The target is a DUF1918 domain-containing protein from unclassified Streptomyces: MTVSTDAQEADGGPVHGSYVMDTRREKVGEVIGRDGAFVRLRPPAGGPEWICPAAFLRVTTAREQLVARNALANARSRGEVCR
The starting binder is a nanobody, numbered sequentially along its chain: QVQLVESGGGLVQAGGSLRLSCAASGYTGDLDMAGWFRQAPGKEREGVAAMYIRDGLTLYADSVKGRFTISRDKGKNTVYLQMDSLKPEDTATYYCAAFFYHGSNALYLHWGQGTQVTVSS

Predicted starting complex, target first:
């Protein structure tokens, strides 16, 4: 299964710092790096990073992006993340 | 706590085969996904193969499709990488990676120490 993303760099990879949906885990993550065709992700509100094959990522909807940004903002207001 | 130990690396001629093993010990939660990654000197690490444990879905880097096969031994918490038709460009340190659940939704990544694969022409 090939996953198409709209938020990508010239070689088709997801943009660092963007939000994507891991469709296998149904979990939004922030892109923090790549290992070839595998993308490293972190939870918006903090927590351990994980890896998802790029083939199973999709572009987040506007609602999903808003939820992720709100989760980060709430975590910041409670001192739960440093970024 | 969880330890991943790779074995099976070595020196092999181009066209040959090797089988890597990754054994988990100190086991705790449910395994979510296991995979093999590799890094050659001066290059970035790349994912080679992965398997989702629940449904057995496998994925491969384009450079190894048709030559490498990931599999597991359900009874032994062991994951394998069968590498056939090896090429000099497959030379790298190969790492096993595995994701285990800790609790209901906390997913933790563990890496092995790496095993060297050297393919001579």
């Amino acid at each position: 299964m090939t996953v198409s993303t709209d938020a990508q760099e010239a070689d088709g990879g997801p943009v660092h710092g963007s939000y994507v949906m891991d469709t296998r885990r149904e979990k939004v993550g922030e892109v923090i790096g790549r290992d070839g065709a595998f993308v490293r992700l972190r939870p918006p509100a903090g927590g351990p990073e994980w890896i998802c094959p790029a083939a199973f990522l999709r572009v987040t909807t506007a609602r999903e992006q808003l939820v992720a940004r709100n989760a980060l903002a709430n975590a910041r207001s409670r001192g739960e993340v440093c970024r | 706590q969880v330890q991943l130990v790779e074995s099976g690396g070595g020196l092999v001629q181009a066209g040959g085969s090797l089988r890597l093993s990754c054994a988990a010990s100190g086991y705790t939660g449910d395994l979510d996904m296991a995979g093999w990654f590799r890094q050659a000197p001066g290059k970035e690490r790349e994912g080679v193969a992965a398997m989702y444990i629940r449904d057995g879905l496998t994925l491969y880097a384009d450079s190894v499709k048709g030559r490498f096969t990931i599999s597991r031994d359900k009874g032994k918490n062991t994951v394998y990488l069968q590498m056939d038709s090896l090429k000099p460009e497959d030379t790298a340190t190969y790492y096993c990676a595995a994701f285990f659940y800790h609790g209901s939704n906390a997913l933790y990544l563990h890496w092995g120490q790496g095993t060297q694969v050297t393919v001579s022409s």
Every structure and every change in binding described here is computed; none has been measured.

The first candidate carries D55N/L59N/N105G, and its predicted affinity falls sharply, so the starting design remains the baseline. In that baseline, binder D55 (CDR2) forms a salt bridge with target R24, L59 (CDR2) rests against target P53 and F56, and N105 (CDR3) only grazes K27. The candidate yields no dependable pose, so its new contacts cannot be read. A likely cost is that asparagine is neutral where D55 is charged and polar where L59 is greasy, but the three mutations cannot be separated.

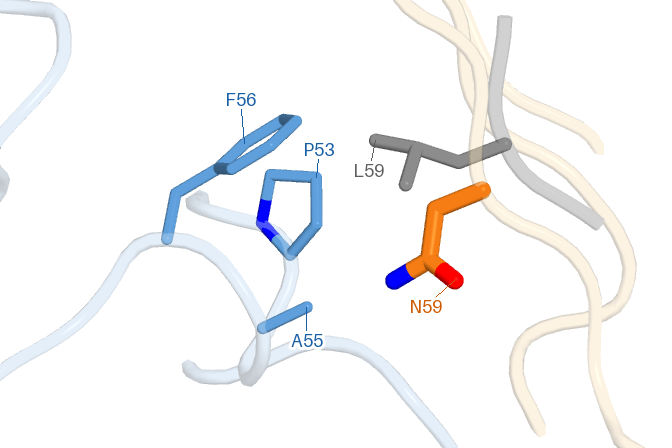
L59N, with the old side chain gray, the new one orange and target residues P53, A55 and F56 blue. These views use one predicted model apiece and draw its polar contacts as dashes; some don't hold up in repeat predictions, and the text doesn't count them.

Next comes Y52F/L59P/Y108R, which ranks far lower in the predictions; the baseline stands. Y52 in CDR2 touches target R24, P53 and F56, L59 covers P53 and F56, and Y108 in CDR3 lies on P48. Again the model does not settle on a pose. One plausible reason is that proline, smaller and more rigid than leucine, fills the spot beside P53 and F56 less well.

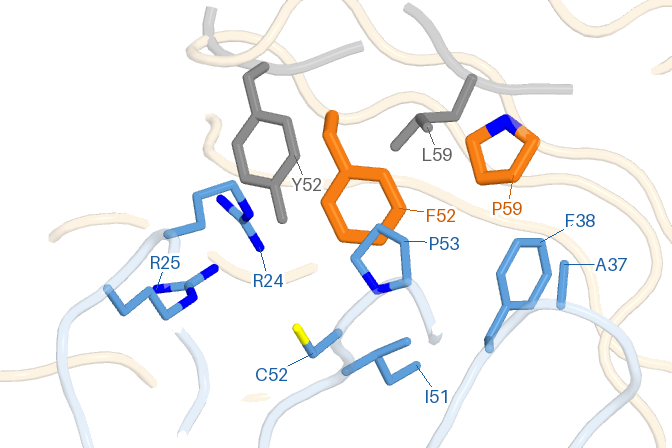
Y52F and L59P, with target residues including R24, R25, P53 and F56.

Y52F returns in the candidate Y52F/Y108S/L109A. Computed binding goes up, and all three mutations enter the baseline. F52 keeps the tyrosine's contacts with target R24, P53 and F56 and adds R25. S108 loses the steady contact with P48, while position 109, also in CDR3, trades a marginal touch on I51 for one on E49. The phenylalanine ring suits the greasy P53 and F56, which may be part of the gain, though the three changes were only seen together.

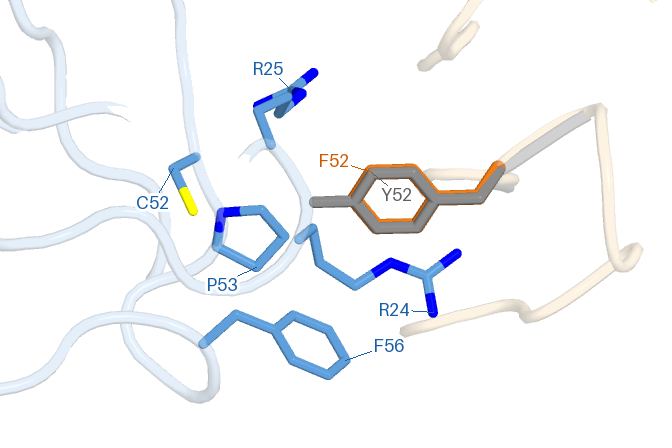
Y52F, beside target residues R24, R25, C52, P53 and F56.

With F52 and A109 now in place, F52W/A109P is modelled. Predicted affinity drops steeply, and neither mutation is kept. F52 had been lying against target R24, R25, P53 and F56, and A109 had been brushing E49; the candidate gives no reliable pose to set against them. Tryptophan is bulkier than phenylalanine and may not fit the same space, but proline at 109 could be equally to blame.

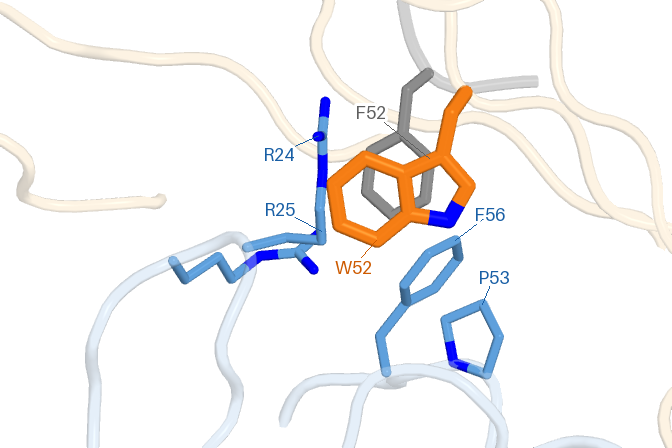
F52W, beside target residues R24, R25, P53 and F56.

The candidate D32G/D55W/L59R ranks much lower by prediction, leaving the baseline unchanged. Two binder acids disappear here: D32 in CDR1, which is paired with target R25, and D55, which is paired with R24. L59, the greasy cover over P53 and F56, becomes a positive arginine. No trustworthy pose emerges. The probable problem is charge, since the candidate removes two negative partners from an arginine-rich edge and adds a positive group.

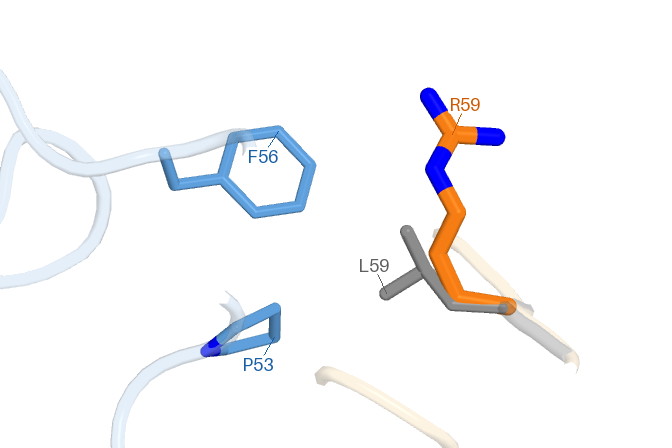
L59R, laid onto the earlier design's pose, with target residues P53 and F56.

M33Y/D55Y follows, and its predicted affinity falls a long way, so the baseline holds. M33 in CDR1 touches target P53, and D55 again supplies the salt bridge to R24. The predicted complex is too uncertain to show what either tyrosine does. Tyrosine has no negative charge to offer R24, which probably matters, but the larger side chain at 33 may contribute too.

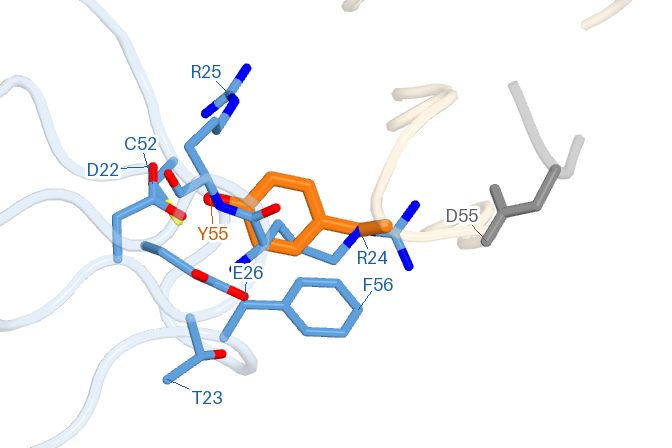
D55Y, laid onto the earlier design's pose, with target residues including R24, R25 and F56.

F99T/N105G changes two positions in CDR3. Computed binding rises, and both mutations join the baseline. F99 had been pressed against target W50 and I51; T99 makes only light contact with them and with R25. Position 105 keeps its backbone hydrogen bond to K27. Elsewhere, M33 now reaches I51, L107 reaches K27, and A109 forms a backbone-to-backbone hydrogen bond with E49. Perhaps the smaller threonine lets the loop sit closer, allowing those neighbors to make up for the lost ring.

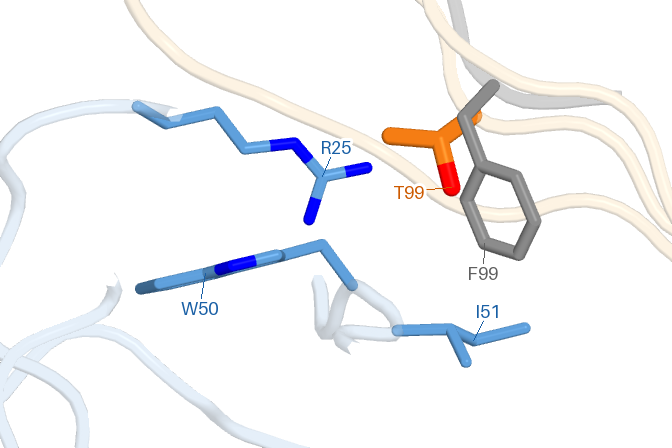
F99T, beside target residues R25, W50 and I51.

Then F52Y/T99W/G105Q is tried, and the predictions place it far below the baseline, which is retained. Y52 keeps target R24, P53 and F56 but loses R25. W99 regains firm contact with W50 and I51, and Q105 preserves the backbone hydrogen bond to K27. Meanwhile M33 lets go of P53, L107 of K27 and S108 of P48. A large ring at 99 may push neighboring contacts away, though the tyrosine at 52 could share the blame.

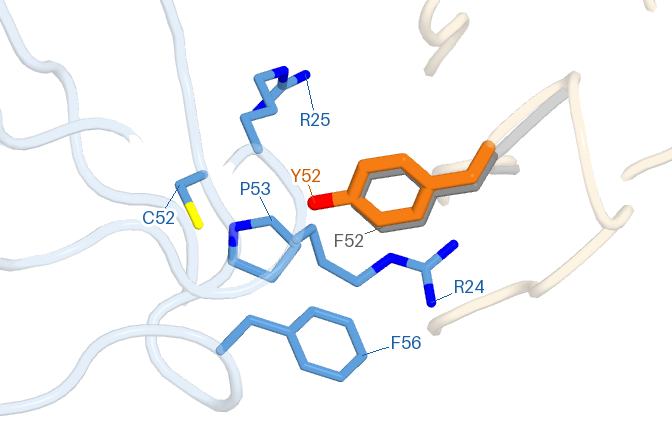
F52Y, beside target residues R24, R25, C52, P53 and F56.

For F52I/L57F/L107Q, predicted affinity is far lower, and the baseline carries on. F52 spans target R24, R25, P53 and F56; L57, its CDR2 neighbor, touches F56; L107 in CDR3 covers R25, K27 and W50. None of the replacements can be placed with confidence. Isoleucine lacks the aromatic ring and glutamine is polar where leucine was greasy, so either swap could plausibly weaken the contact.

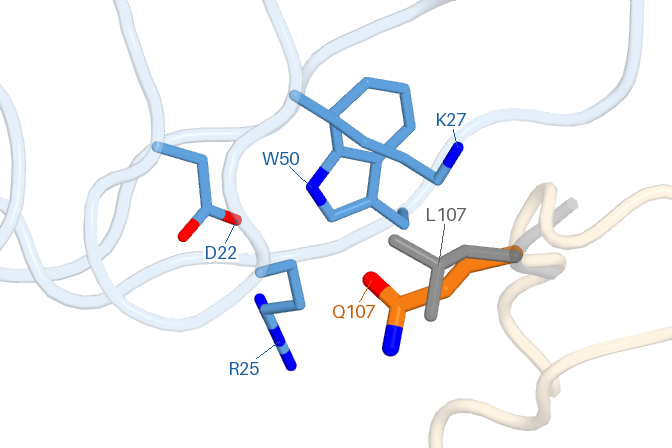
L107Q, laid onto the earlier design's pose, with target residues D22, R25, K27 and W50.

R54Y/L107A sends the modelled affinity down steeply, and the baseline is kept. R54 in CDR2 sits near target R24, two positive charges side by side, and Y54 removes that clash without finding a steady contact of its own. A107 still meets W50 but no longer R25 or K27, and F52 also loses R25. The shorter alanine probably cannot reach as far as leucine, although R54Y may add to the loss.

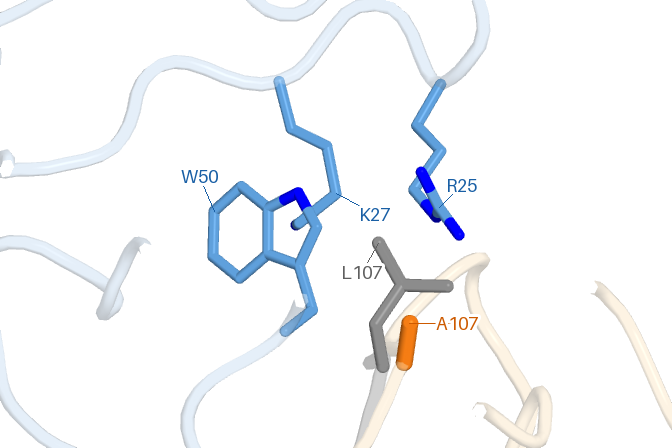
L107A, beside target residues R25, K27 and W50.

The candidate F52Y/D55R/A109T ranks lower than the baseline in the predictions, by a moderate margin, and is set aside. Y52 holds on to target P53 and F56 but gives up both R24 and R25. R55 finds no steady partner where D55 had paired with R24. T109 keeps the contacts of A109 with E49, W50 and I51 and adds a side-chain hydrogen bond to the backbone of I51. That extra bond does not rescue the candidate, and repulsion between R55 and R24 is a likely reason.

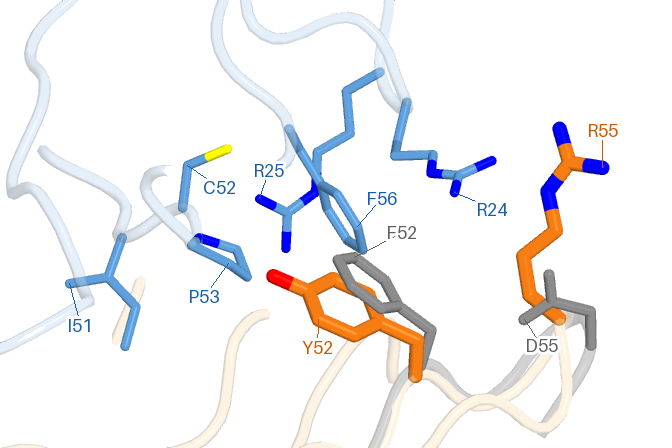
F52Y and D55R, with target residues including R24, R25, P53 and F56.

D32N/F52Y/D55V combines changes in CDR1 and CDR2. Its predicted affinity is far lower, so the baseline does not move. D32 and D55 hold target R25 and R24 by salt bridges, and F52 lies across both arginines as well as P53 and F56. The candidate's pose is unreliable. Asparagine and valine are both neutral, so the loss of two charge pairs is the simplest inference.

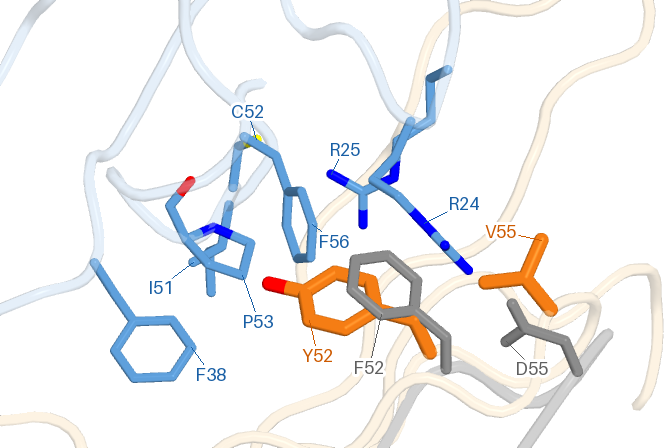
F52Y and D55V, laid onto the earlier design's pose, with target residues including R24, R25, P53 and F56.

In D32Y/A50N/A109T, computed binding again goes down sharply, and nothing is carried forward. D32 pairs with target R25, A50 in CDR2 nestles against F38, and A109 sits by E49, W50 and I51. With no firm pose, the effects cannot be divided among them. Losing the charge at 32 and placing a polar side chain against F38 are both plausible costs.

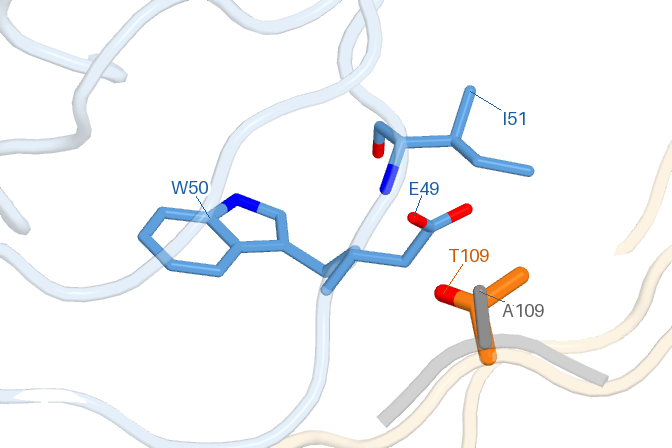
A109T, laid onto the earlier design's pose, with target residues E49, W50 and I51.

A50V/F52E comes next and ranks far lower by prediction; the baseline persists. V50 still touches target F38. E52 gains salt bridges to both R24 and R25 and keeps contact with F56, but loses P53. New charge pairs alone evidently do not secure a better prediction here, perhaps because glutamate gives up the ring's greasy surface, though the bulkier valine may also matter.

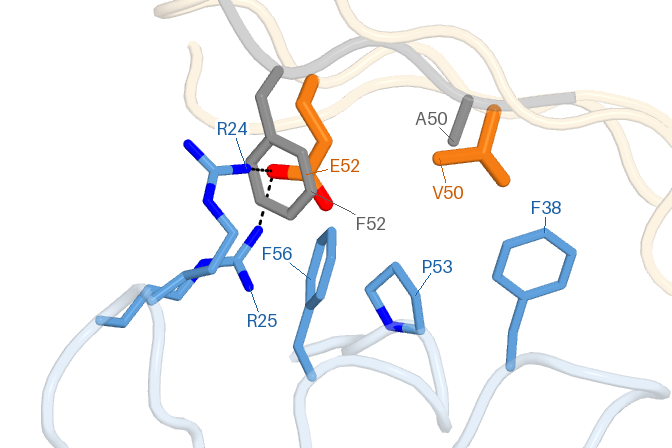
F52E and A50V, beside target residues R24, R25, F38, P53 and F56.

With M33Y/S108R/A109V, predicted affinity falls steeply, and the baseline survives intact. M33 lies against target I51 and P53, S108 against P48, and A109 against W50 and I51 while bonded through its backbone to E49. The new arrangement cannot be modelled reliably. Arginine brings bulk and charge to the greasy P48, a possible cause that the other two mutations leave unproven.

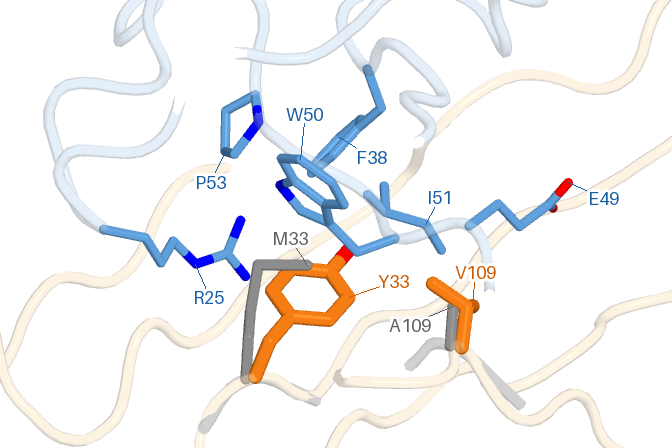
A109V and M33Y, laid onto the earlier design's pose, with target residues including E49, W50, I51 and P53.

H102D/A106V/A109I alters three CDR3 positions. Predicted affinity is higher, and all three mutations are adopted. D102, like H102, has no steady target contact. V106 newly touches target P48, and I109 keeps the backbone bond to E49 while resting on E49, W50 and I51. T99 gains a hydrogen bond to R25, whereas M33 loses I51 and P53 and G105 loses its bond to K27. The added greasy surface at 106 and 109 may outweigh those losses.

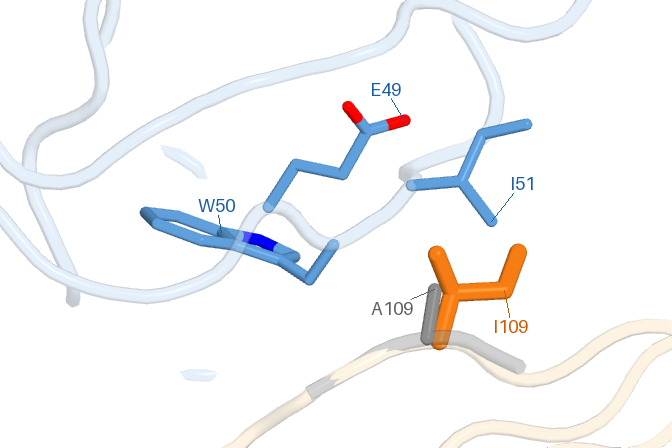
A109I, beside target residues E49, W50 and I51.

That candidate is the overall best, ranked far above the starting design by the predictions: QVQLVESGGGLVQAGGSLRLSCAASGYTGDLDMAGWFRQAPGKEREGVAAMFIRDGLTLYADSVKGRFTISRDKGKNTVYLQMDSLKPEDTATYYCAATFYDGSGVLSIHWGQGTQVTVSS

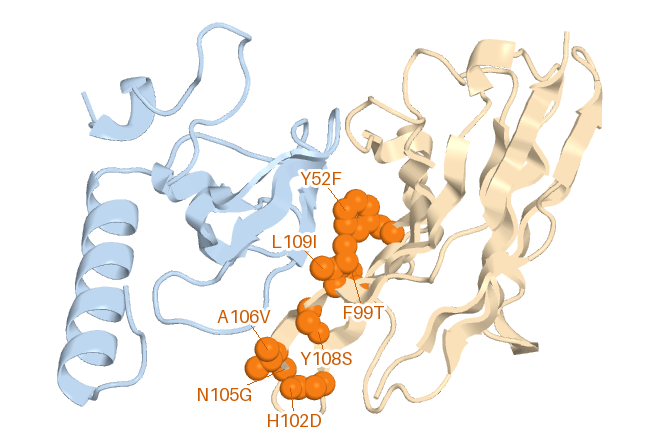
The whole final complex, with the target pale blue, the binder pale orange and the side chains that differ from the start shown as orange spheres.

This target presents a greasy strip, F38, P48, W50, I51, P53 and F56, beside two arginines, R24 and R25. The predictions favor a binder that answers both features. Acids belong at 32 and 55, facing R25 and R24: every candidate that replaced either one ranked lower, always alongside other mutations. At 52 they favor phenylalanine, which spans the arginines, P53 and F56; candidates with tryptophan, tyrosine, isoleucine or glutamate there all fell behind it, again in company.

Leucine suits 59, over P53 and F56, where asparagine, proline and arginine all appeared in losing candidates. Leucine also looks best at 107, against R25 and W50, and small alanine at 50, against F38. In the rest of CDR3, the final design has threonine at 99, valine at 106, serine at 108 and isoleucine at 109. These arrived in groups, so their separate worth is unknown, and valine at 109 appeared only in a losing combination. Framework F37, R45 and G47 contact D35 and its surroundings but were never varied.

What to avoid, on this evidence, is losing the acids, putting arginine at 55, 59 or 108, or trading the ring at 52 for charge. Tyrosine at 33 also looks unpromising, though it was never tested alone.